Mutating a nanobody against a copper-binding helix bundle

The target is a four-helix bundle copper-binding protein from Bacillaceae, or possibly one domain of it. The binding site is a largely hydrophobic helical surface, with some charged residues and an adjoining loop.

Target sequence: MRHQSSSILVKANLLEECMNAFKYAAEVVEKGSHMKDELCLSCAEVCRTSAEECLLLTGSKEDPVYRMCLEYADLCEGLRHYVTEPKRRTGMRRSG

Starting nanobody: EVQLVESGGGLVQAGGSLRLSCVASGIIDRSTVMAWYRQPPGNERDWVATIIGGIALYADSVKGRFTVSRDNAKNTLYLQMNSLEPEDTATYYCWDFDRFIWGQGTLVTVSS

Predicted complex (target, then binder):
Amino acid sequence: MRHQSSSILVKANLLEECMNAFKYAAEVVEKGSHMKDELCLSCAEVCRTSAEECLLLTGSKEDPVYRMCLEYADLCEGLRHYVTEPKRRTGMRRSG
Amino acid sequence: EVQLVESGGGLVQAGGSLRLSCVASGIIDRSTVMAWYRQPPGNERDWVATIIGGIALYADSVKGRFTVSRDNAKNTLYLQMNSLEPEDTATYYCWDFDRFIWGQGTLVTVSS
């Protein structure tokens, strides 16, 4: 039975969800998972949804938890751009 | 209980380089999310770089000029800053995502 009506406890849970989502997305990217794009986008969505829930709870975009959730969302999306892409350019050379 | 100690800040001319260090009192390993932030005078704190596992992420404004790295043997996080510009003037903070702890910061001033 959940009785967490305190805004302090709800915000702590939202921040924890964002942190865990980011750590999971980072793990997926480092392993080179075939599903990395989908998982990173899903984790970013968790973080953005958490930010919106914080905003609905507090009414303030100045709330530190709101801002941190958005930072986690941006980090999750940034992970998608981190990965090495196959090189298709001819003439790539290892020696000078 | 700030257990992150930054060092390496100072006054440097534009175009110069600095290397910041952040010594952690606890073990930093692959699972620890660490970051650098900076706060320019009179402005809000800006994200600079984040490292977890073998992944490093950078803000667009510093990509190609700054490099974050870590030395597990020394529990130390580094920020190598090259091609410094006056806009890089800020107090630089080391941040531990797991413990929600800031360092005390180290001031970097880039003069023209």
């Amino acid at each position: 039975m959940r009785h967490q009506s305190s805004s302090i406890l709800v915000k702590a849970n939202l921040l924890e969800e964002c942190m865990n989502a980011f750590k999971y997305a980072a793990e997926v990217v480092e392993k080179g998972s075939h599903m990395k794009d989908e998982l990173c986008l899903s984790c970013a969505e968790v973080c953005r949804t958490s930010a919106e829930e914080c905003l609905l709870l507090t009414g303030s975009k100045e709330d530190p938890v709101y801002r941190m959730c958005l930072e986690y969302a941006d980090l999750c999306e940034g992970l998608r751009h981190y990965v090495t892409e196959p090189k298709r350019r001819t003439g790539m050379r290892r020696s000078g | 209980e700030v257990q992150l100690v930054e060092s390496g800040g100072g006054l440097v001319q534009a175009g110069g380089s600095l290397r910041l260090s952040c010594v952690a009192s606890g073990i930093i390993d692959r699972s620890t999310v660490m970051a650098w932030y900076r706060q320019p005078p009179g402005n809000e704190r800006d994200w600079v770089a984040t490292i977890i596992g073998g992944i490093a992420l950078y803000a667009d404004s510093v990509k190609g000029r700054f490099t974050v790295s870590r030395d597990n043997a020394k529990n130390t996080l580094y920020l190598q800053m090259n091609s410094l510009e006056p806009e890089d003037t800020a107090t630089y903070y080391c941040w531990d995502f797991d413990r929600f702890i800031w360092g005390q910061g180290t001031l970097v001033t880039v003069s023209s």

Residues are numbered sequentially along each chain, not by an antibody scheme. All structures are computed, and every verdict on binding rests on a prediction of the interface rather than a measurement. Each variant carries one nanobody mutation and is compared with the template, the best design so far.

1. What does L57I do in CDR2? It underperforms the template in silico. Leucine lies against target F22, L79 and Y82, and isoleucine exchanges Y82 for L75. The two are equally large and hydrophobic, so the position of the branch probably matters.

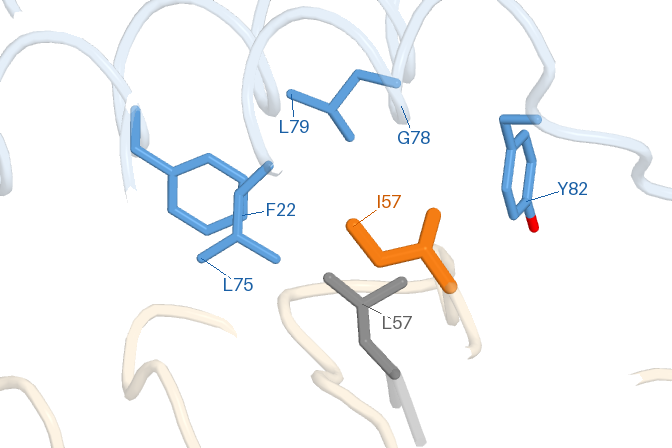
L57I beside target F22, L75, L79 and Y82, with the old side chain gray, the new one orange and the target's residues blue. Dashes in these pictures mark polar contacts in a single prediction; a bond that most other predictions lack is treated as absent in the text.

2. How does T50Y, also in CDR2, fare? It brings a large predicted loss. Threonine rests on target F22, whereas the tyrosine variant cannot be placed reliably on the target. There may be too little room for a second ring here.

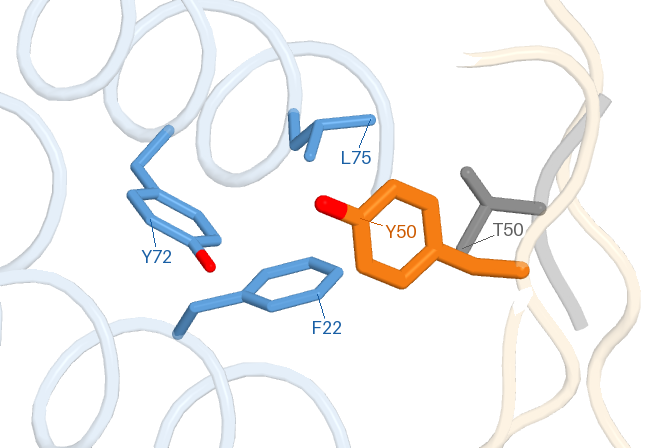
T50Y with target F22, Y72 and L75.

3. What follows from D98A in CDR3? The variant scores far below the template. Aspartate forms a salt bridge with target K23. Alanine has no charge to offer, and no dependable binding mode emerges, suggesting that the pairing anchors the loop.

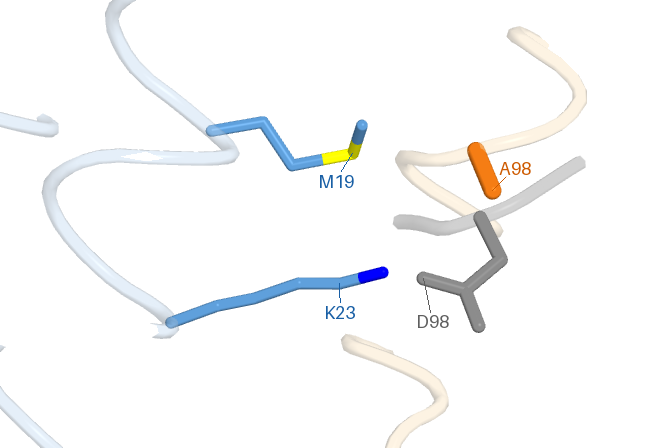
D98A near target M19 and K23.

4. How does L57F compare? It is a predicted loss. Phenylalanine keeps target F22 and L79 and trades Y82 for L75. Nanobody G54 loses its hydrogen bond to target Y82, nanobody F97 moves from target L75 to M19, and framework E44 and R45 gain contacts with target R67. The ring seems to disturb the fit well beyond its own position.

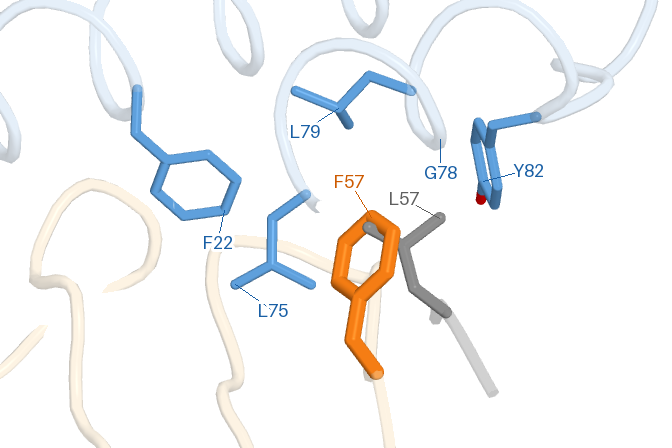
L57F among target F22, L75, L79 and Y82.

5. And L57V? It scores below the template. Leucine's packing against target F22, L79 and Y82 gives way to an uncertain placement of the nanobody. With isoleucine and phenylalanine also behind, leucine's particular reach and shape appear to suit this patch.

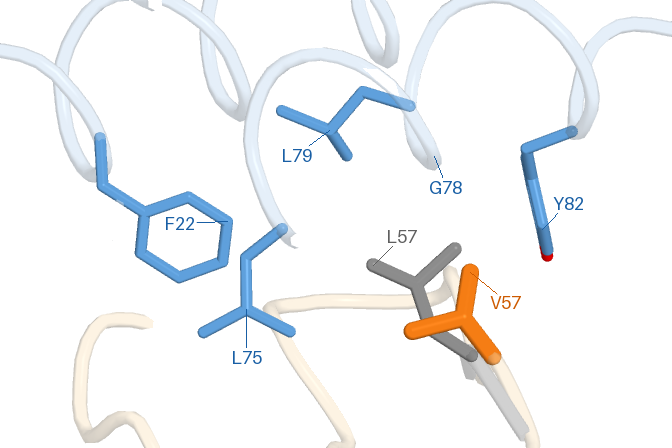
L57V laid onto the earlier design's pose, with target F22, L75, L79 and Y82.

6. What happens with V33R in CDR1? It underperforms badly in silico. Valine nestles against target F22 and K23, while the arginine variant finds no convincing position. Its bulk is a likely obstacle, and a positive charge beside that lysine may add another.

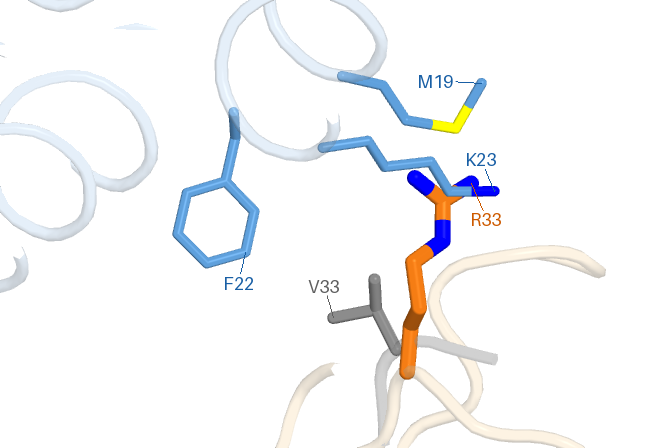
V33R laid onto the earlier design's pose, near target M19, F22 and K23.

7. What is the effect of I55V in CDR2? It outperforms the template in silico and replaces it. Isoleucine touches target A26, V29, E30, L79 and Y82, of which valine keeps only E30 and Y82. Nanobody I52 also leaves target A26, and nanobody L57 swaps target Y82 for L75. These contacts do not explain the gain, though a smaller side chain may let the loop settle more comfortably.

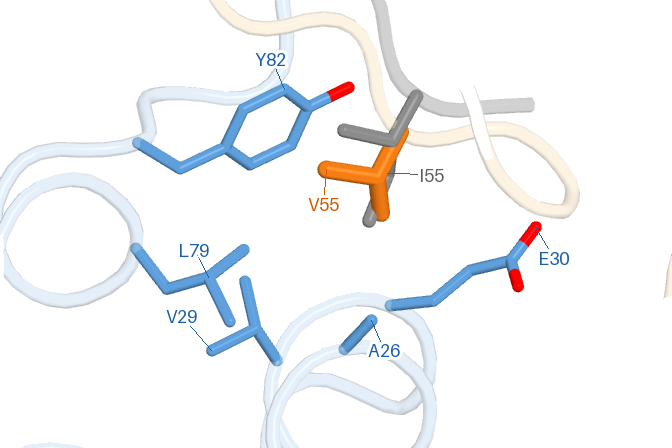
I55V with target A26, V29, E30, L79 and Y82.

8. How does V33Y fare on the I55V template? The predicted loss is large. Valine's fit against target F22 and K23 is replaced by no trustworthy arrangement. Tyrosine is uncharged yet fares poorly as arginine does, which points to size as the shared problem.

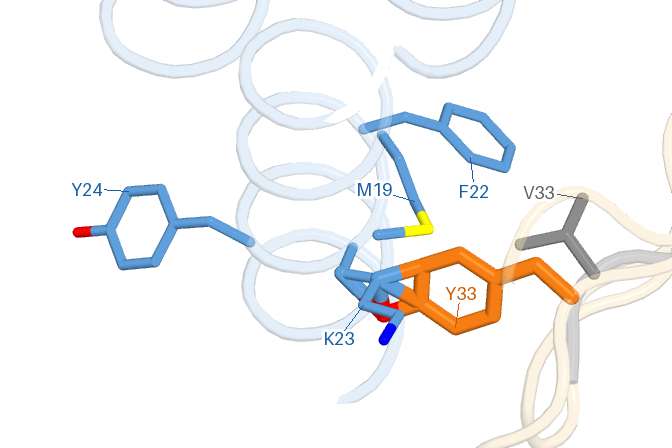
V33Y near target M19, F22, K23 and Y24.

9. What does F100Y do in CDR3? It scores about level with the template and is not kept. Both rings lean on target L15, and the added hydroxyl shows no evident benefit or cost.

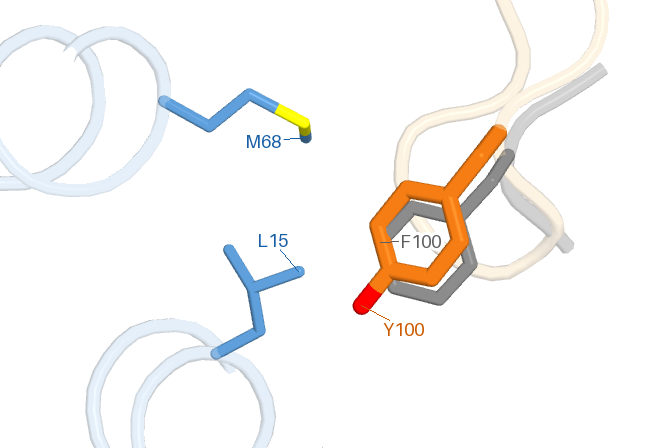
F100Y beside target L15 and M68.

10. What comes of A56Y in CDR2? The variant underperforms in silico. Alanine only grazes target Y82, and the much larger tyrosine does no more. Meanwhile nanobody T50 loses touch with target L75, so the extra bulk may unsettle the neighboring packing for no return.

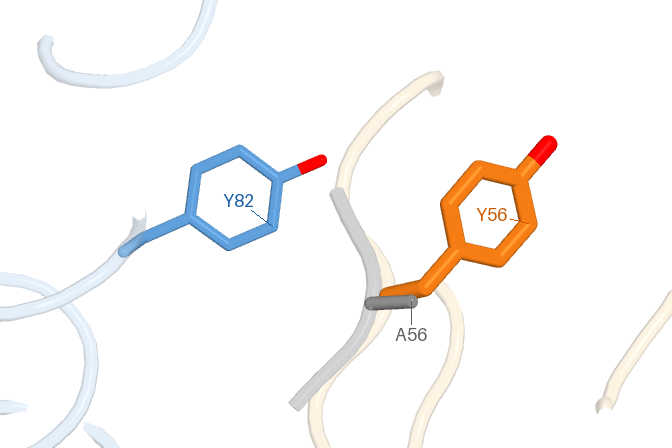
A56Y next to target Y82.

11. How does D98N compare? It falls far below the template in the prediction. Asparagine resembles aspartate in shape but is neutral, and the salt bridge to target K23 dwindles to a faint brush with M19 and K23. Together with D98A, this suggests that the negative charge itself is needed.

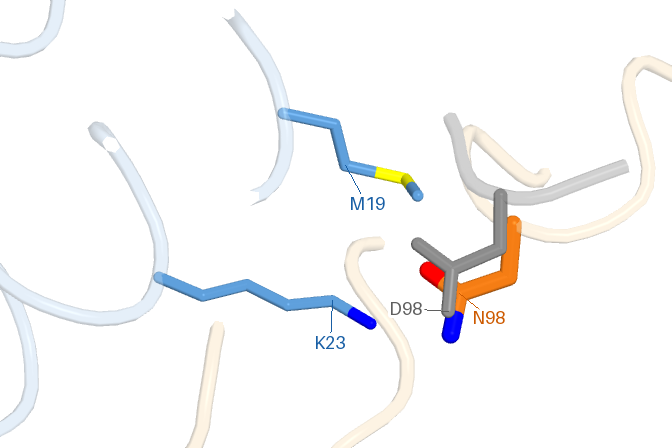
D98N with target M19 and K23.

12. What does L57F do now that I55V is present? It gives a large predicted loss. In this template leucine sits against target F22, L75 and L79, and with phenylalanine the nanobody has no reliable placement. Trimming position 55 does not appear to make room for the ring.

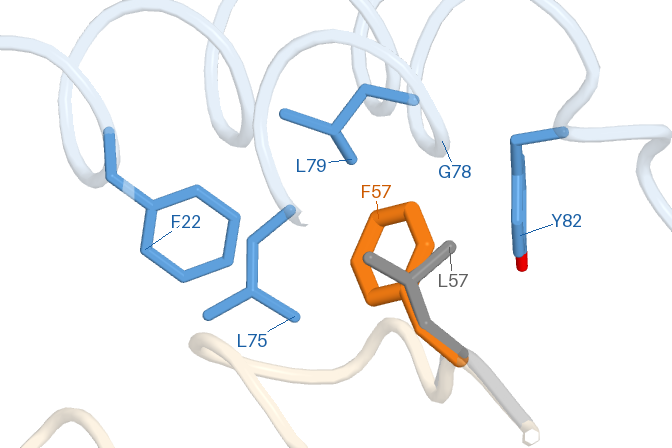
L57F laid onto the earlier design's pose, among target F22, L75, L79 and Y82.

13. What about G54A in CDR2? It scores below the template. Alanine preserves glycine's backbone hydrogen bonds to target E30 and Y82 and adds packing on E30, but nanobody F97 loses target L75. The loop may prefer glycine's backbone freedom, although the contacts leave the cause open.

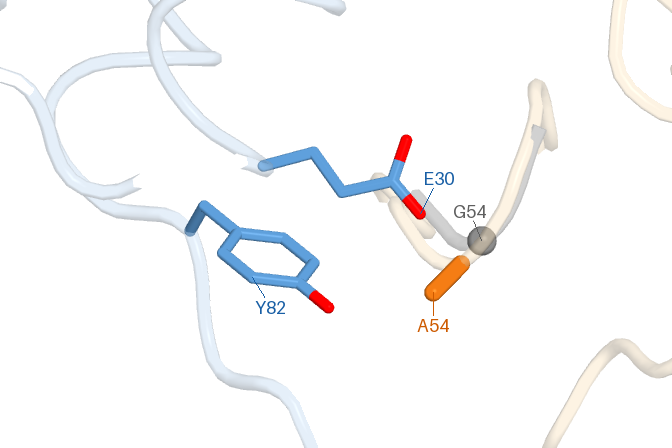
G54A beside target E30 and Y82.

14. What follows from R30G in CDR1? The result is a predicted loss. Arginine forms a salt bridge with target E30, while glycine makes no lasting contact. Nanobody L57 also lets go of target L75, and nanobody F100 picks up target P64. The missing charge pair is the simplest explanation.

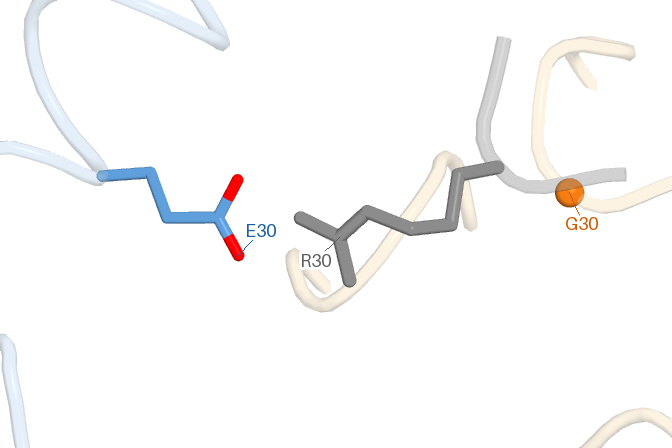
The nanobody's R30G near target E30.

15. How does G53V fare in CDR2? The prediction is essentially unchanged, and the template stays. Glycine hardly reaches target E30, whereas valine packs against A26 and E30, and nanobody I52 regains target A26. Added contact need not improve predicted binding.

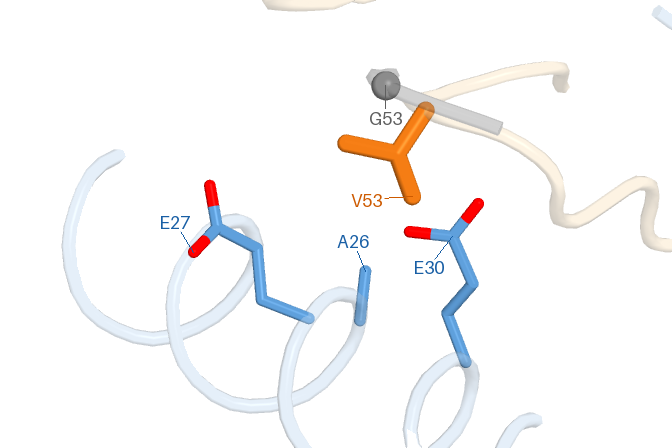
G53V with target A26, E27 and E30.

16. What is the effect of F100M in CDR3? It yields a predicted gain and joins I55V in the template. Phenylalanine meets target L15, while methionine keeps L15 and also reaches M68. Its flexible, nonpolar chain probably follows this surface better than the rigid ring of phenylalanine or tyrosine.

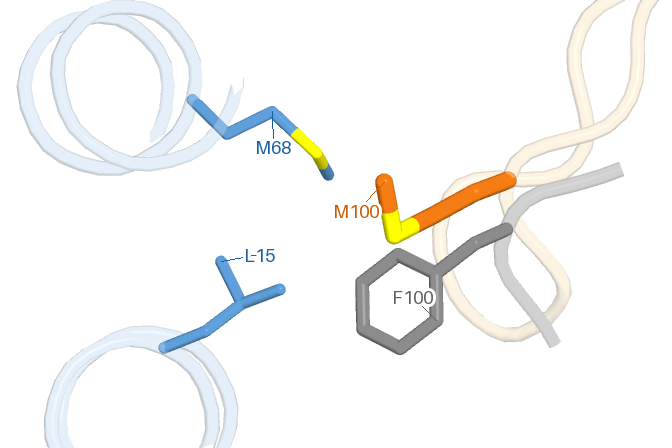
F100M beside target L15 and M68.

17. What does V55F do in CDR2? It scores far below the template. Phenylalanine extends valine's contacts with target E30 and Y82 to A26, V29 and L79, but the nanobody shifts. Its G54 loses the hydrogen bonds to target E30 and Y82, its M100 leaves target M68, and its E44 approaches the like-charged target E62. A new backbone hydrogen bond from nanobody A56 to target Y82 and packing of nanobody F97 on target M19 do not compensate. As with isoleucine, bulk here seems to hinder the overall fit.

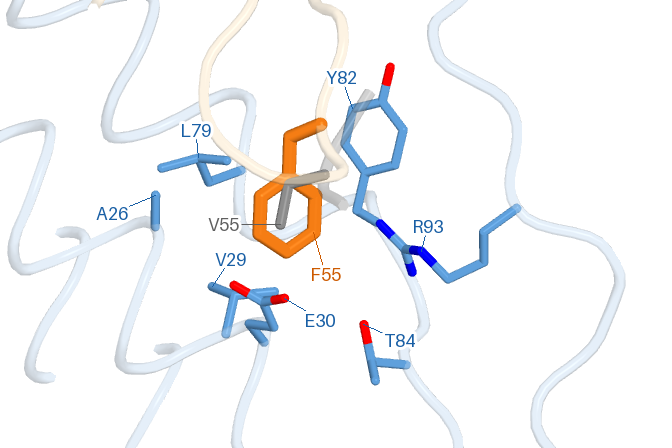
V55F with target A26, V29, E30, L79 and Y82.

The best design carries I55V and F100M. It far outperforms the starting nanobody in silico, and its predicted interface is of moderate confidence.

Final sequence: EVQLVESGGGLVQAGGSLRLSCVASGIIDRSTVMAWYRQPPGNERDWVATIIGGVALYADSVKGRFTVSRDNAKNTLYLQMNSLEPEDTATYYCWDFDRMIWGQGTLVTVSS

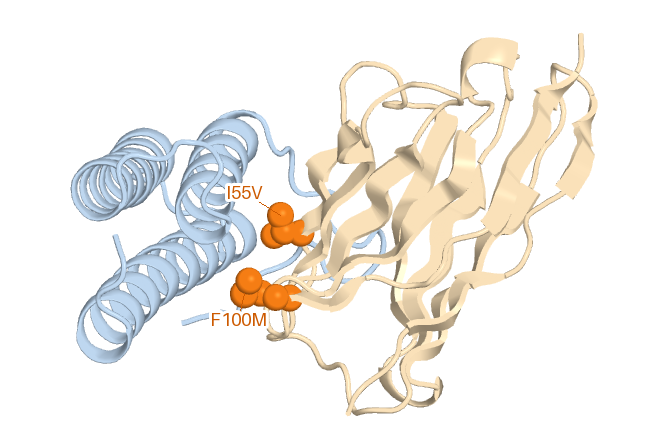
The whole final complex, with the target pale blue, the nanobody pale orange and the side chains that differ from the start as orange spheres.

What does this target want from a binder? The predictions favor closely fitted hydrophobic packing supported by charge pairs. Around target F22, they prefer compact V33 and T50 on the nanobody, with L57 spanning target F22, L75, L79 and Y82. Nanobody D98 supplies a negative charge for target K23, and nanobody R30 a positive one for target E30. Near target E30 and Y82, glycine does best at position 54 and valine at 55, while flexible methionine at 100 suits target L15 and M68.

Nanobody Y37 hydrogen-bonds to target E71, and nanobody W47, I52, W95 and F97 add hydrophobic packing, but their preferences are untested. The predictions argue against removing either charge, replacing L57, adding a side chain at 54, or putting bulky residues at 33, 50, 55 or 56. Fit appears to matter more than how much of the target a side chain touches.